# Nanobody substitutions against an EthD domain-containing protein

The surface this nanobody covers combines a methionine-rich helical stretch, the loops that follow it and part of a strand. It belongs to an EthD domain-containing protein from Sphingomonadaceae. All structures and binding effects described here are computer predictions, not measurements.

Target sequence: MILALNGPTQGDAAEAAFNRWYDETHLPELRAVEGIVSARRFRTLHGNTPYPYFAAYEVETDDLDAFMKTMMTSMGPFPPEFDKANSGNIVAMEITPD

Starting nanobody: QVQLQESGGGLVQAGGSLRLSCAASGRTFNIFVMGWFRQAPGKEREFVAAVMVHLGITYNADSVKGRFTISRDNAKNTVSLQMNSLKPEDTAVYYCAASLVPENFEENVDYWGQGTQVTVSS

Computed backbone of the complex, before any changes:
Amino acid sequence: MILALNGPTQGDAAEAAFNRWYDETHLPELRAVEGIVSARRFRTLHGNTPYPYFAAYEVETDDLDAFMKTMMTSMGPFPPEFDKANSGNIVAMEITPD
Amino acid sequence: QVQLQESGGGLVQAGGSLRLSCAASGRTFNIFVMGWFRQAPGKEREFVAAVMVHLGITYNADSVKGRFTISRDNAKNTVSLQMNSLKPEDTAVYYCAASLVPENFEENVDYWGQGTQVTVSS
Repeated sequence: MILALNGPTQGDAAEAAFNRWYDETHLPELRAVEGIVSARRFRTLHGNTPYPYFAAYEVETDDLDAFMKTMMTSMGPFPPEFDKANSGNIVAMEITPD
Repeated sequence: QVQLQESGGGLVQAGGSLRLSCAASGRTFNIFVMGWFRQAPGKEREFVAAVMVHLGITYNADSVKGRFTISRDNAKNTVSLQMNSLKPEDTAVYYCAASLVPENFEENVDYWGQGTQVTVSS
């Protein structure tokens, strides 16, 4: 599982560009990565964190090293409307029993 | 608000070894990937190696695979590049780099160091 916590730079135009890029470019690129089972985006309705959006990528792999190497070498550049300085990423393993 | 400081460059004979280090300071909390690029005179900057600073997962360019090893010390916010079996074609300025996202390190560098010269003589 990857949780990508993020948001746009300031302004309505930047937010629109951020969401358009994410939905039309970034999600399709992620869904093409071997091991990505699902990719979904969420708008934060309430929370005590600074992230107005997050994405959840469900990952199934028998080689975490190979999967993460693909992430580090794939996809296009992030647009200026993506606020990298105020973003977070979590790579996590599911521990819920079957 | 991240500063990257390289050290360990210099002159070395072909077949020799050199170890570069890079220390990150400032707001280092969000650094996800650190690594090295190099630029030879008259050539474009090229990727050398990267490490995910928390997971320790590494990636090397094909041209240095088996000769260069990237490693990290999270307690000191440092990464190192061990360069073995050096060749004259490895002569370049080596730049430390950091990215705040896991995706496509080669295209998403957020912070650059000043560079350190590595010269490999025949």

Residues are numbered sequentially along each chain, without an antibody numbering scheme. Substitutions are always in the nanobody, whose binding loops are CDR1, CDR2 and CDR3. Each variant is made from and compared with the working design, the best so far, which is initially the starting nanobody.

## F32->Y

F32 in CDR1 rests against target N89. What does adding a hydroxyl to its ring do?

Predicted binding is weaker, and the variant has no reliable placement on the target. The site may lack room or a hydrogen-bond partner for the hydroxyl.

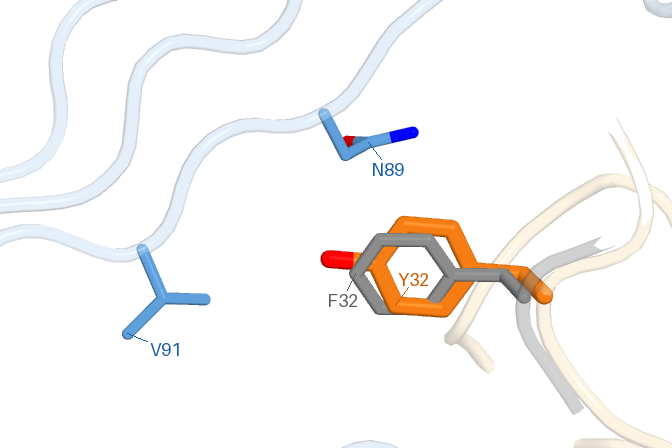
F32->Y near target N89 and V91, with the old side chain gray, the new one orange and target residues blue. Here and below, any dashes link polar atoms that lie close in one sampled model; the description keeps to bonds found in a majority of the models.

## F32->L/T58->L/V101->L

F32 contacts target N89, T58 in CDR2 grazes target K69 and M72, and V101 in CDR3 lies against target F78 and K84. How do three leucines fare?

The variant ranks worse. L32 still meets N89, L58 forms a backbone hydrogen bond to K69, and L101 adds target F82. Elsewhere, nanobody V33 loses target M72 and nanobody E103 loses its hydrogen bond to target H26. Such losses may outweigh the gains, but no single leucine can be blamed.

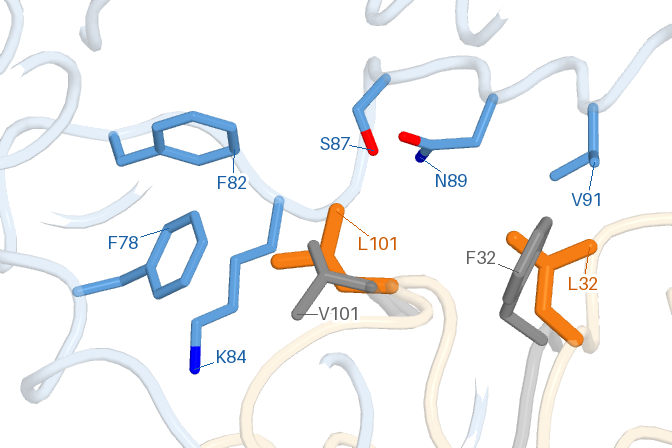
V101->L and F32->L with target F78, F82, K84 and N89.

## I57->Y/L100->H/P102->F

I57 in CDR2 covers target L64, D65, M68 and K69. In CDR3, L100 touches target K84 and P102 touches target N89. What happens with an aromatic ring at each position?

Predicted binding is about the same. Y57 gives up K69, H100 adds target A85, and F102 also reaches target I2, M68 and M71. Nanobody E103 loses target M71 and its hydrogen bond to target H26, so gains and losses may cancel.

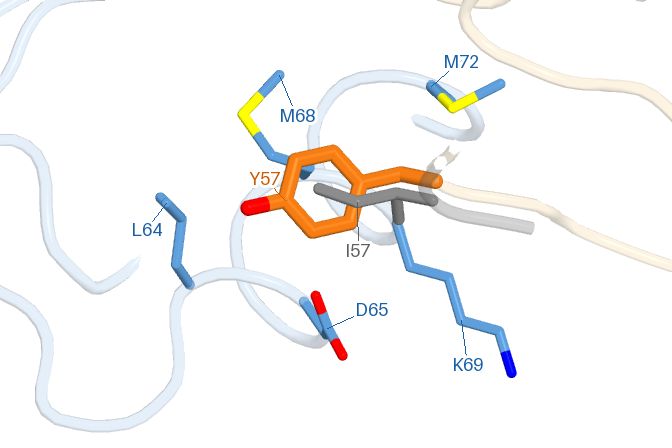
I57->Y beside target L64, D65, M68 and K69.

## N30->F

N30 in CDR1 hydrogen-bonds to the backbone of target A85. What if a nonpolar ring takes its place?

The modelled interaction is essentially unchanged. F30 cannot make that side-chain bond and only brushes target Y51 and S87, suggesting that the bond is dispensable in this design.

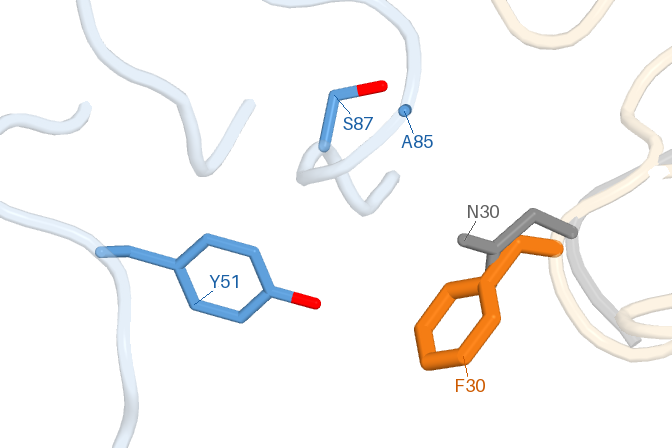
N30->F near target Y51, A85 and S87.

## P102->W

P102 sits against target N89. How does the largest side chain fare at this CDR3 position?

Predicted binding is far weaker, with no dependable docked structure. Phenylalanine was tolerated here alongside other substitutions, so losing proline is unlikely to be the whole explanation. Tryptophan's double ring may be too bulky.

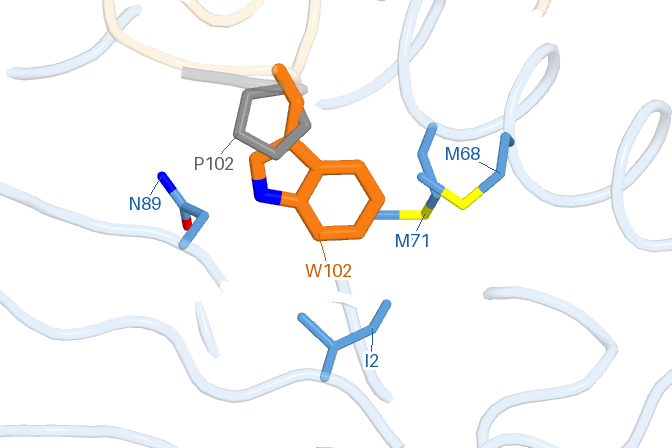
P102->W among target I2, M68, M71 and N89.

## L100->G/F105->A/N108->S

L100 touches target K84, F105 shares a backbone hydrogen bond with target M72, and N108 hydrogen-bonds to target F78 and K84. What follows from shrinking all three CDR3 residues?

The variant is less likely to bind, by the model, and its position on the target is uncertain. Removing so much side-chain support may loosen the loop, though the individual effects cannot be separated.

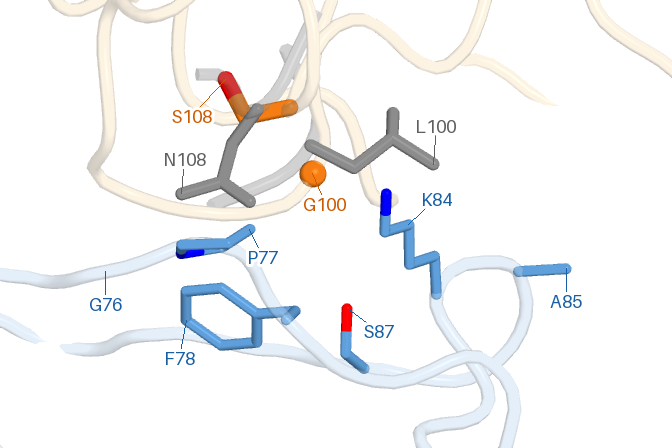
L100->G and N108->S with target P77, F78 and K84.

## I57->R/T58->D/N104->L

I57 spans target L64, D65, M68 and K69, while T58 only skims the target. N104 in CDR3 hydrogen-bonds to the backbone of target M71, M72, S74 and M75. What do two charges and a leucine do?

The variant ranks far worse and yields no trustworthy complex. Charges beside the helix or a leucine within the backbone-bonding segment could each be responsible.

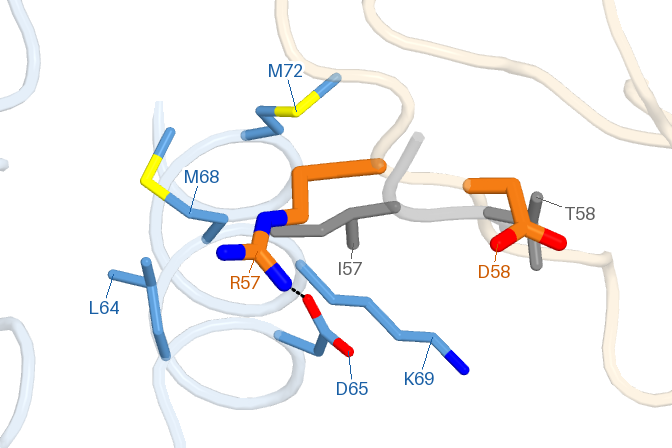
I57->R and T58->D near target D65, M68, K69 and M72.

## F32->G

F32 leans on target N89. What is the effect of removing its side chain?

The modelled interaction gets weaker, and no binding position emerges reliably. Together with the tyrosine result, this suggests a space that suits phenylalanine's size and nonpolar character.

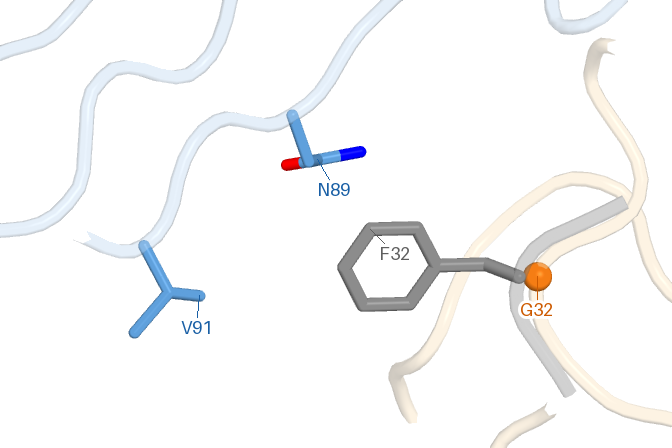
F32->G opposite target N89 and V91.

## I57->T

I57 makes nonpolar contact with target L64, D65, M68 and K69. How does a smaller, hydroxyl-bearing side chain compare?

Predicted binding is stronger, and this becomes the working design. T57 hydrogen-bonds to D65 and still touches K69. Threonine keeps isoleucine's branched shape while offering the aspartate a polar partner, a plausible source of the gain. Contacts also shift elsewhere: nanobody F32 gains target M72, and nanobody E103 leaves target H26.

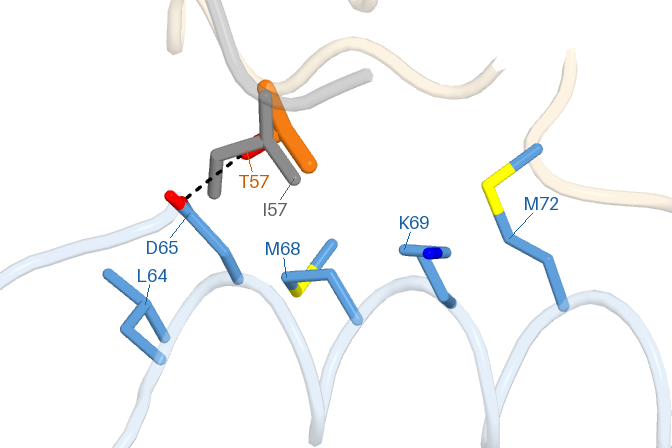
I57->T beside target D65, M68 and K69.

## L55->A

In the working design, L55 in CDR2 lies against target M68 and V91. What happens when it is cut back to a methyl group?

This variant ranks worse. A55 makes no lasting contact, and nanobody M52 and T57 both lose target K69. Leucine probably covers a hydrophobic patch that alanine cannot reach, helping to seat CDR2.

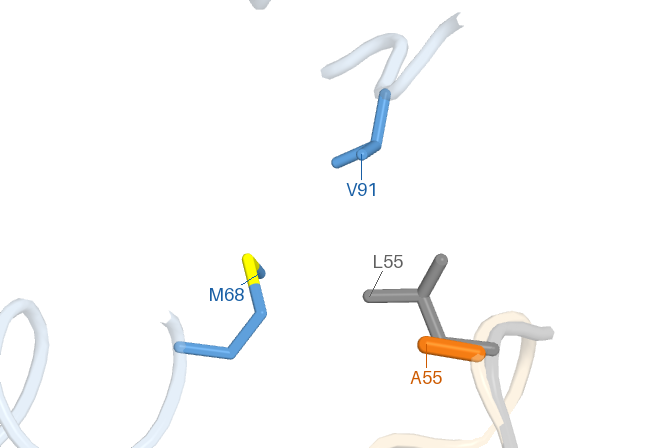
L55->A facing target M68 and V91.

## R27->W/V101->G/P102->S

R27 in CDR1 now hydrogen-bonds to target A85 and N86. V101 contacts target F78, F82 and K84, and P102 contacts target M75. How does replacing all three turn out?

The model finds binding far less likely and cannot place the nanobody with confidence. Lost arginine bonds, lost nonpolar packing and a floppier CDR3 are all possible causes.

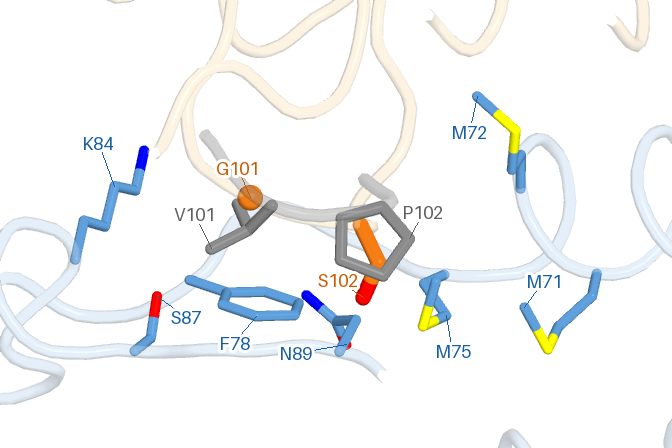
P102->S and V101->G with target M75, F78 and K84.

## N30->R/E103->Q/N104->G

N30 hydrogen-bonds to the backbone of target K84, A85 and S87. In CDR3, E103 contacts target F78 and forms a salt bridge with K84, while N104 touches target T73 and bonds backbone to backbone with target M72. What does this combination do?

The modelled interaction gets stronger, and all three substitutions enter the working design. R30 bonds to the A85 and S87 backbone. Q103 gives up the salt bridge and nestles among target H26, M71, M75 and F78. G104 makes backbone hydrogen bonds with target M71, M72 and S74.

A neutral glutamine may suit that largely nonpolar pocket, and glycine may let the loop fit more closely. None was tried alone, so the credit stays with the set.

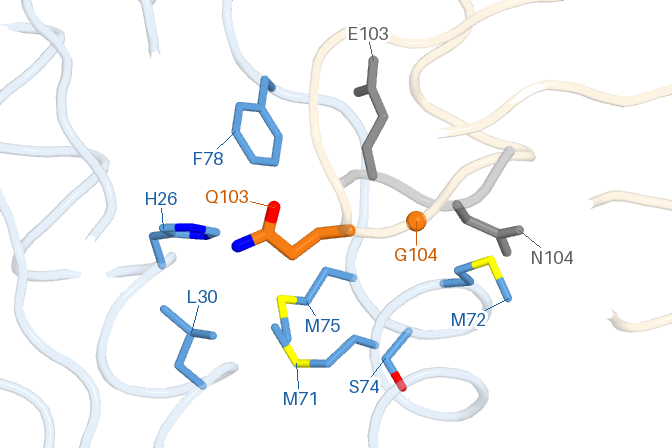
E103->Q and N104->G with target H26, M71, M72, S74, M75 and F78.

## H54->I

H54 in CDR2 has no persistent contact with the target. What does isoleucine do here?

The variant ranks better and takes over as the working design. I54 has no persistent contact either, and nanobody L100 loses its packing against target K84. The contacts do not explain the gain, although an effect on CDR2's shape is conceivable.

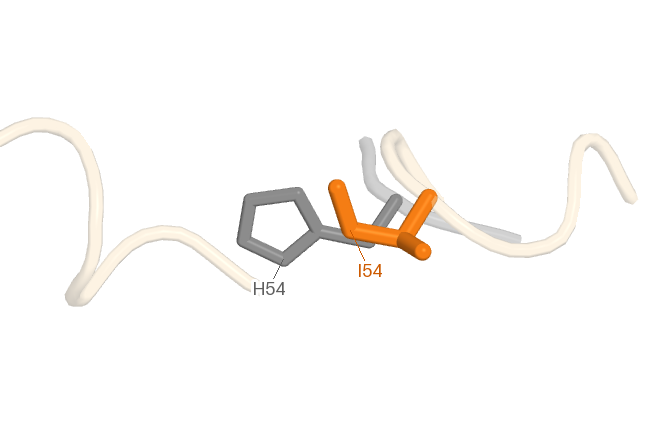
H54->I, with no target residue close enough to be drawn.

## A50->Y/Y59->W/N108->Y

In CDR2, A50 stays clear of the target and Y59 lies on target K69, M72 and T73. N108 hydrogen-bonds to target G76, F78 and K84. What comes of enlarging all three?

Predicted binding is much weaker, and the arrangement of the complex is unresolved. Crowding around CDR2 or loss of N108's hydrogen bonds could account for it, separately or together.

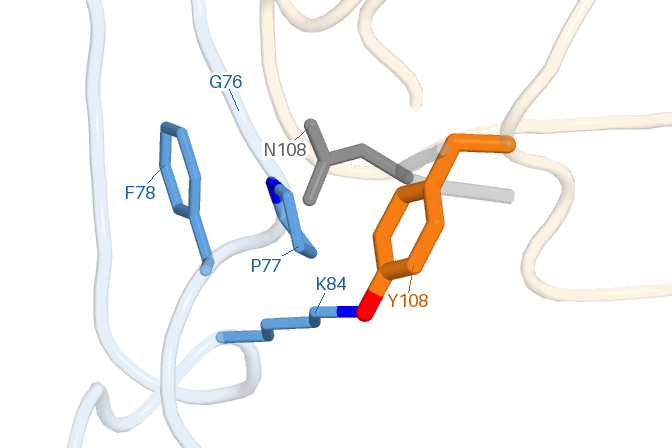
N108->Y near target G76, P77, F78 and K84.

## L100->K

L100 now makes only glancing contact with target K84 and N89. How does a lysine perform?

By the model, the variant is less likely to bind. K100 touches K84 and hydrogen-bonds to its backbone, but nanobody R30 loses its own bond to that backbone and nanobody Q103 loses target H26. The lysine may merely displace R30 while adding positive charge to an already positive spot.

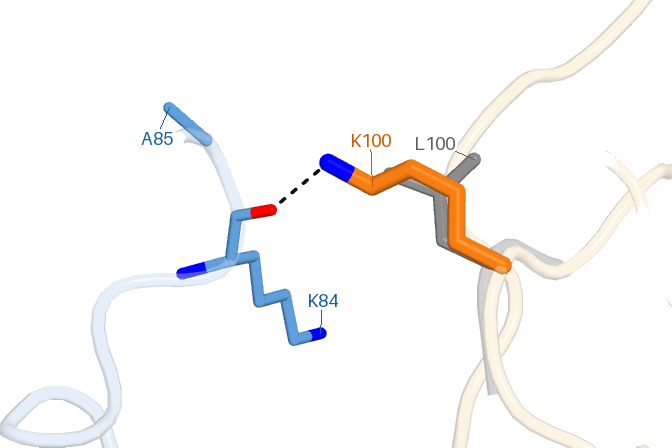
L100->K beside target K84 and A85.

## A50->L

A50 makes no lasting target contact. What if it alone grows, to leucine?

The modelled interaction gets far weaker. L50 reaches target M72, but nanobody Y59 loses that methionine, L55 loses target M68 and F32 loses target V91. The extra bulk probably disturbs the surrounding fit, which could also apply to tyrosine here.

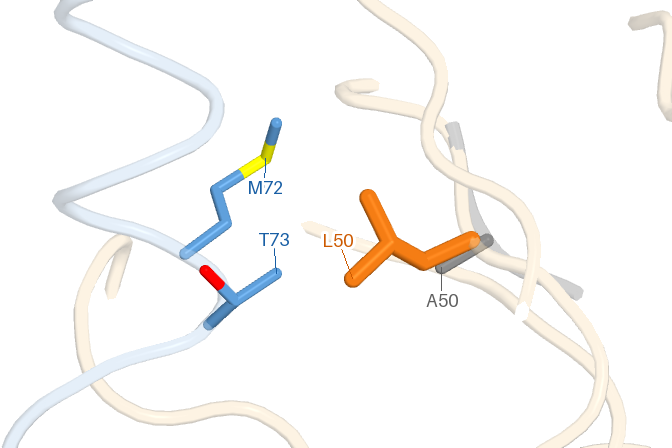
A50->L near target M72 and T73.

## F105->Y

F105 hydrogen-bonds to target M72 through the backbone of both residues. What does a hydroxyl on its ring change?

The variant ranks far worse. Y105 only grazes target M72 and T73, and backbone bonds vanish between nanobody P102 and target M72 and between nanobody G104 and target S74. The ring may help position CDR3 in a way that leaves no room for a hydroxyl.

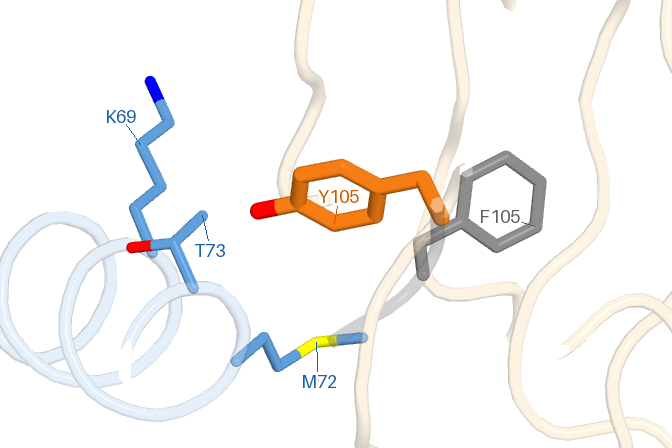
F105->Y with target K69, M72 and T73.

## F105->L

Starting again from F105 and its backbone bond to target M72, how does a smaller nonpolar side chain do?

Predicted binding is far weaker. L105 has no sustained target contact, and nanobody T57 loses target M68 and M72, although nanobody Q103 gains bonds to the backbone of target M75 and G76. Hydrophobicity alone seems insufficient: phenylalanine's particular shape probably holds the backbone in place.

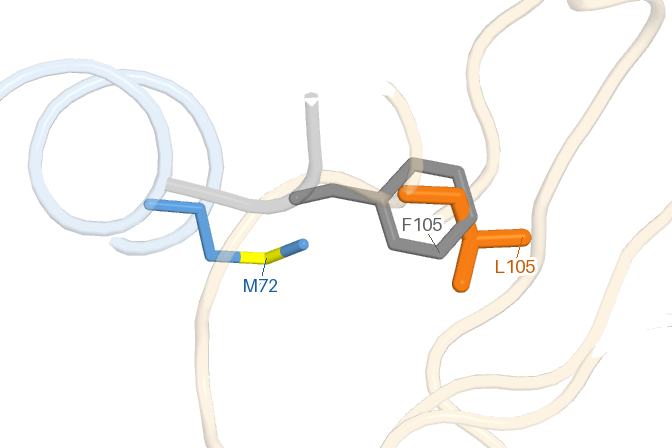
F105->L near target M72.

## F29->D/L100->K/V101->F

F29 in CDR1 has no stable target contact, L100 skims target K84 and N89, and V101 rests on target F78. What is the result of changing them together?

The variant ranks about the same and is not carried forward. D29 stays off the target, K100 hydrogen-bonds to K84 and N89, and F101 spreads over target F78, F82, K84 and S87. Nanobody R30 loses its bonds to target K84 and A85. Since L100->K alone ranked worse, one or both companion substitutions may compensate.

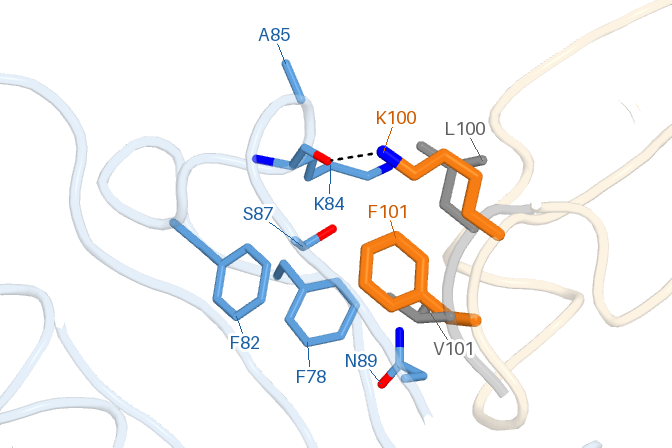
V101->F and L100->K with target F78, F82, K84 and N89.

## The resulting design and its interface

The best design overall carries N30->R/H54->I/I57->T/E103->Q/N104->G. It ranks far better than the starting nanobody, and its interface is predicted with confidence.

Final nanobody: QVQLQESGGGLVQAGGSLRLSCAASGRTFRIFVMGWFRQAPGKEREFVAAVMVILGTTYNADSVKGRFTISRDNAKNTVSLQMNSLKPEDTAVYYCAASLVPQGFEENVDYWGQGTQVTVSS

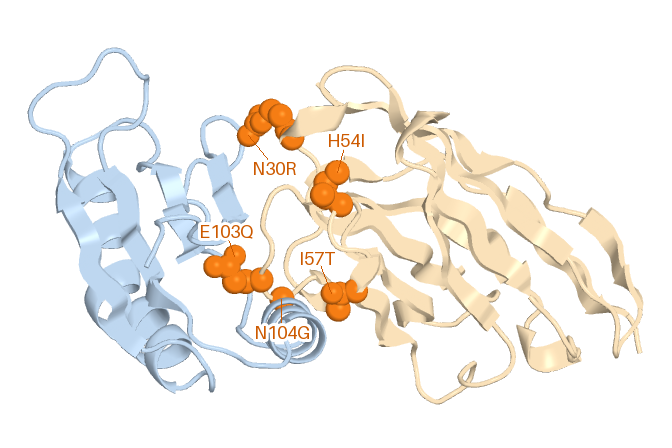
The final complex, with the target pale blue, the nanobody pale orange and side chains that differ from the start as orange spheres.

The predictions favor a CDR3 whose residues 102, 104 and 105 hydrogen-bond backbone to backbone with the target around M71, M72 and S74. Phenylalanine is preferred at nanobody position 105. Neutral Q103 and small G104 are favored as a set with R30, which bonds to the backbone of target K84, A85 and S87. Nanobody N108 adds hydrogen bonds to target G76, F78 and K84, and D110 forms a salt bridge with K84, though neither was tested alone.

Along the target helix, the model favors a small polar T57 for target D65 and a hydrophobic L55 for target M68, with nanobody V33, M52 and Y59 covering target M72. Nanobody F32 suits target N89 and V91, and I54 helps without a direct contact.

The predictions argue against added bulk at nanobody position 50, tryptophan at 102, lysine alone at 100, trimming 32 or 55, and replacing either F32 or F105 even with tyrosine. On this surface, a new contact appears to be worth little if it displaces those around it.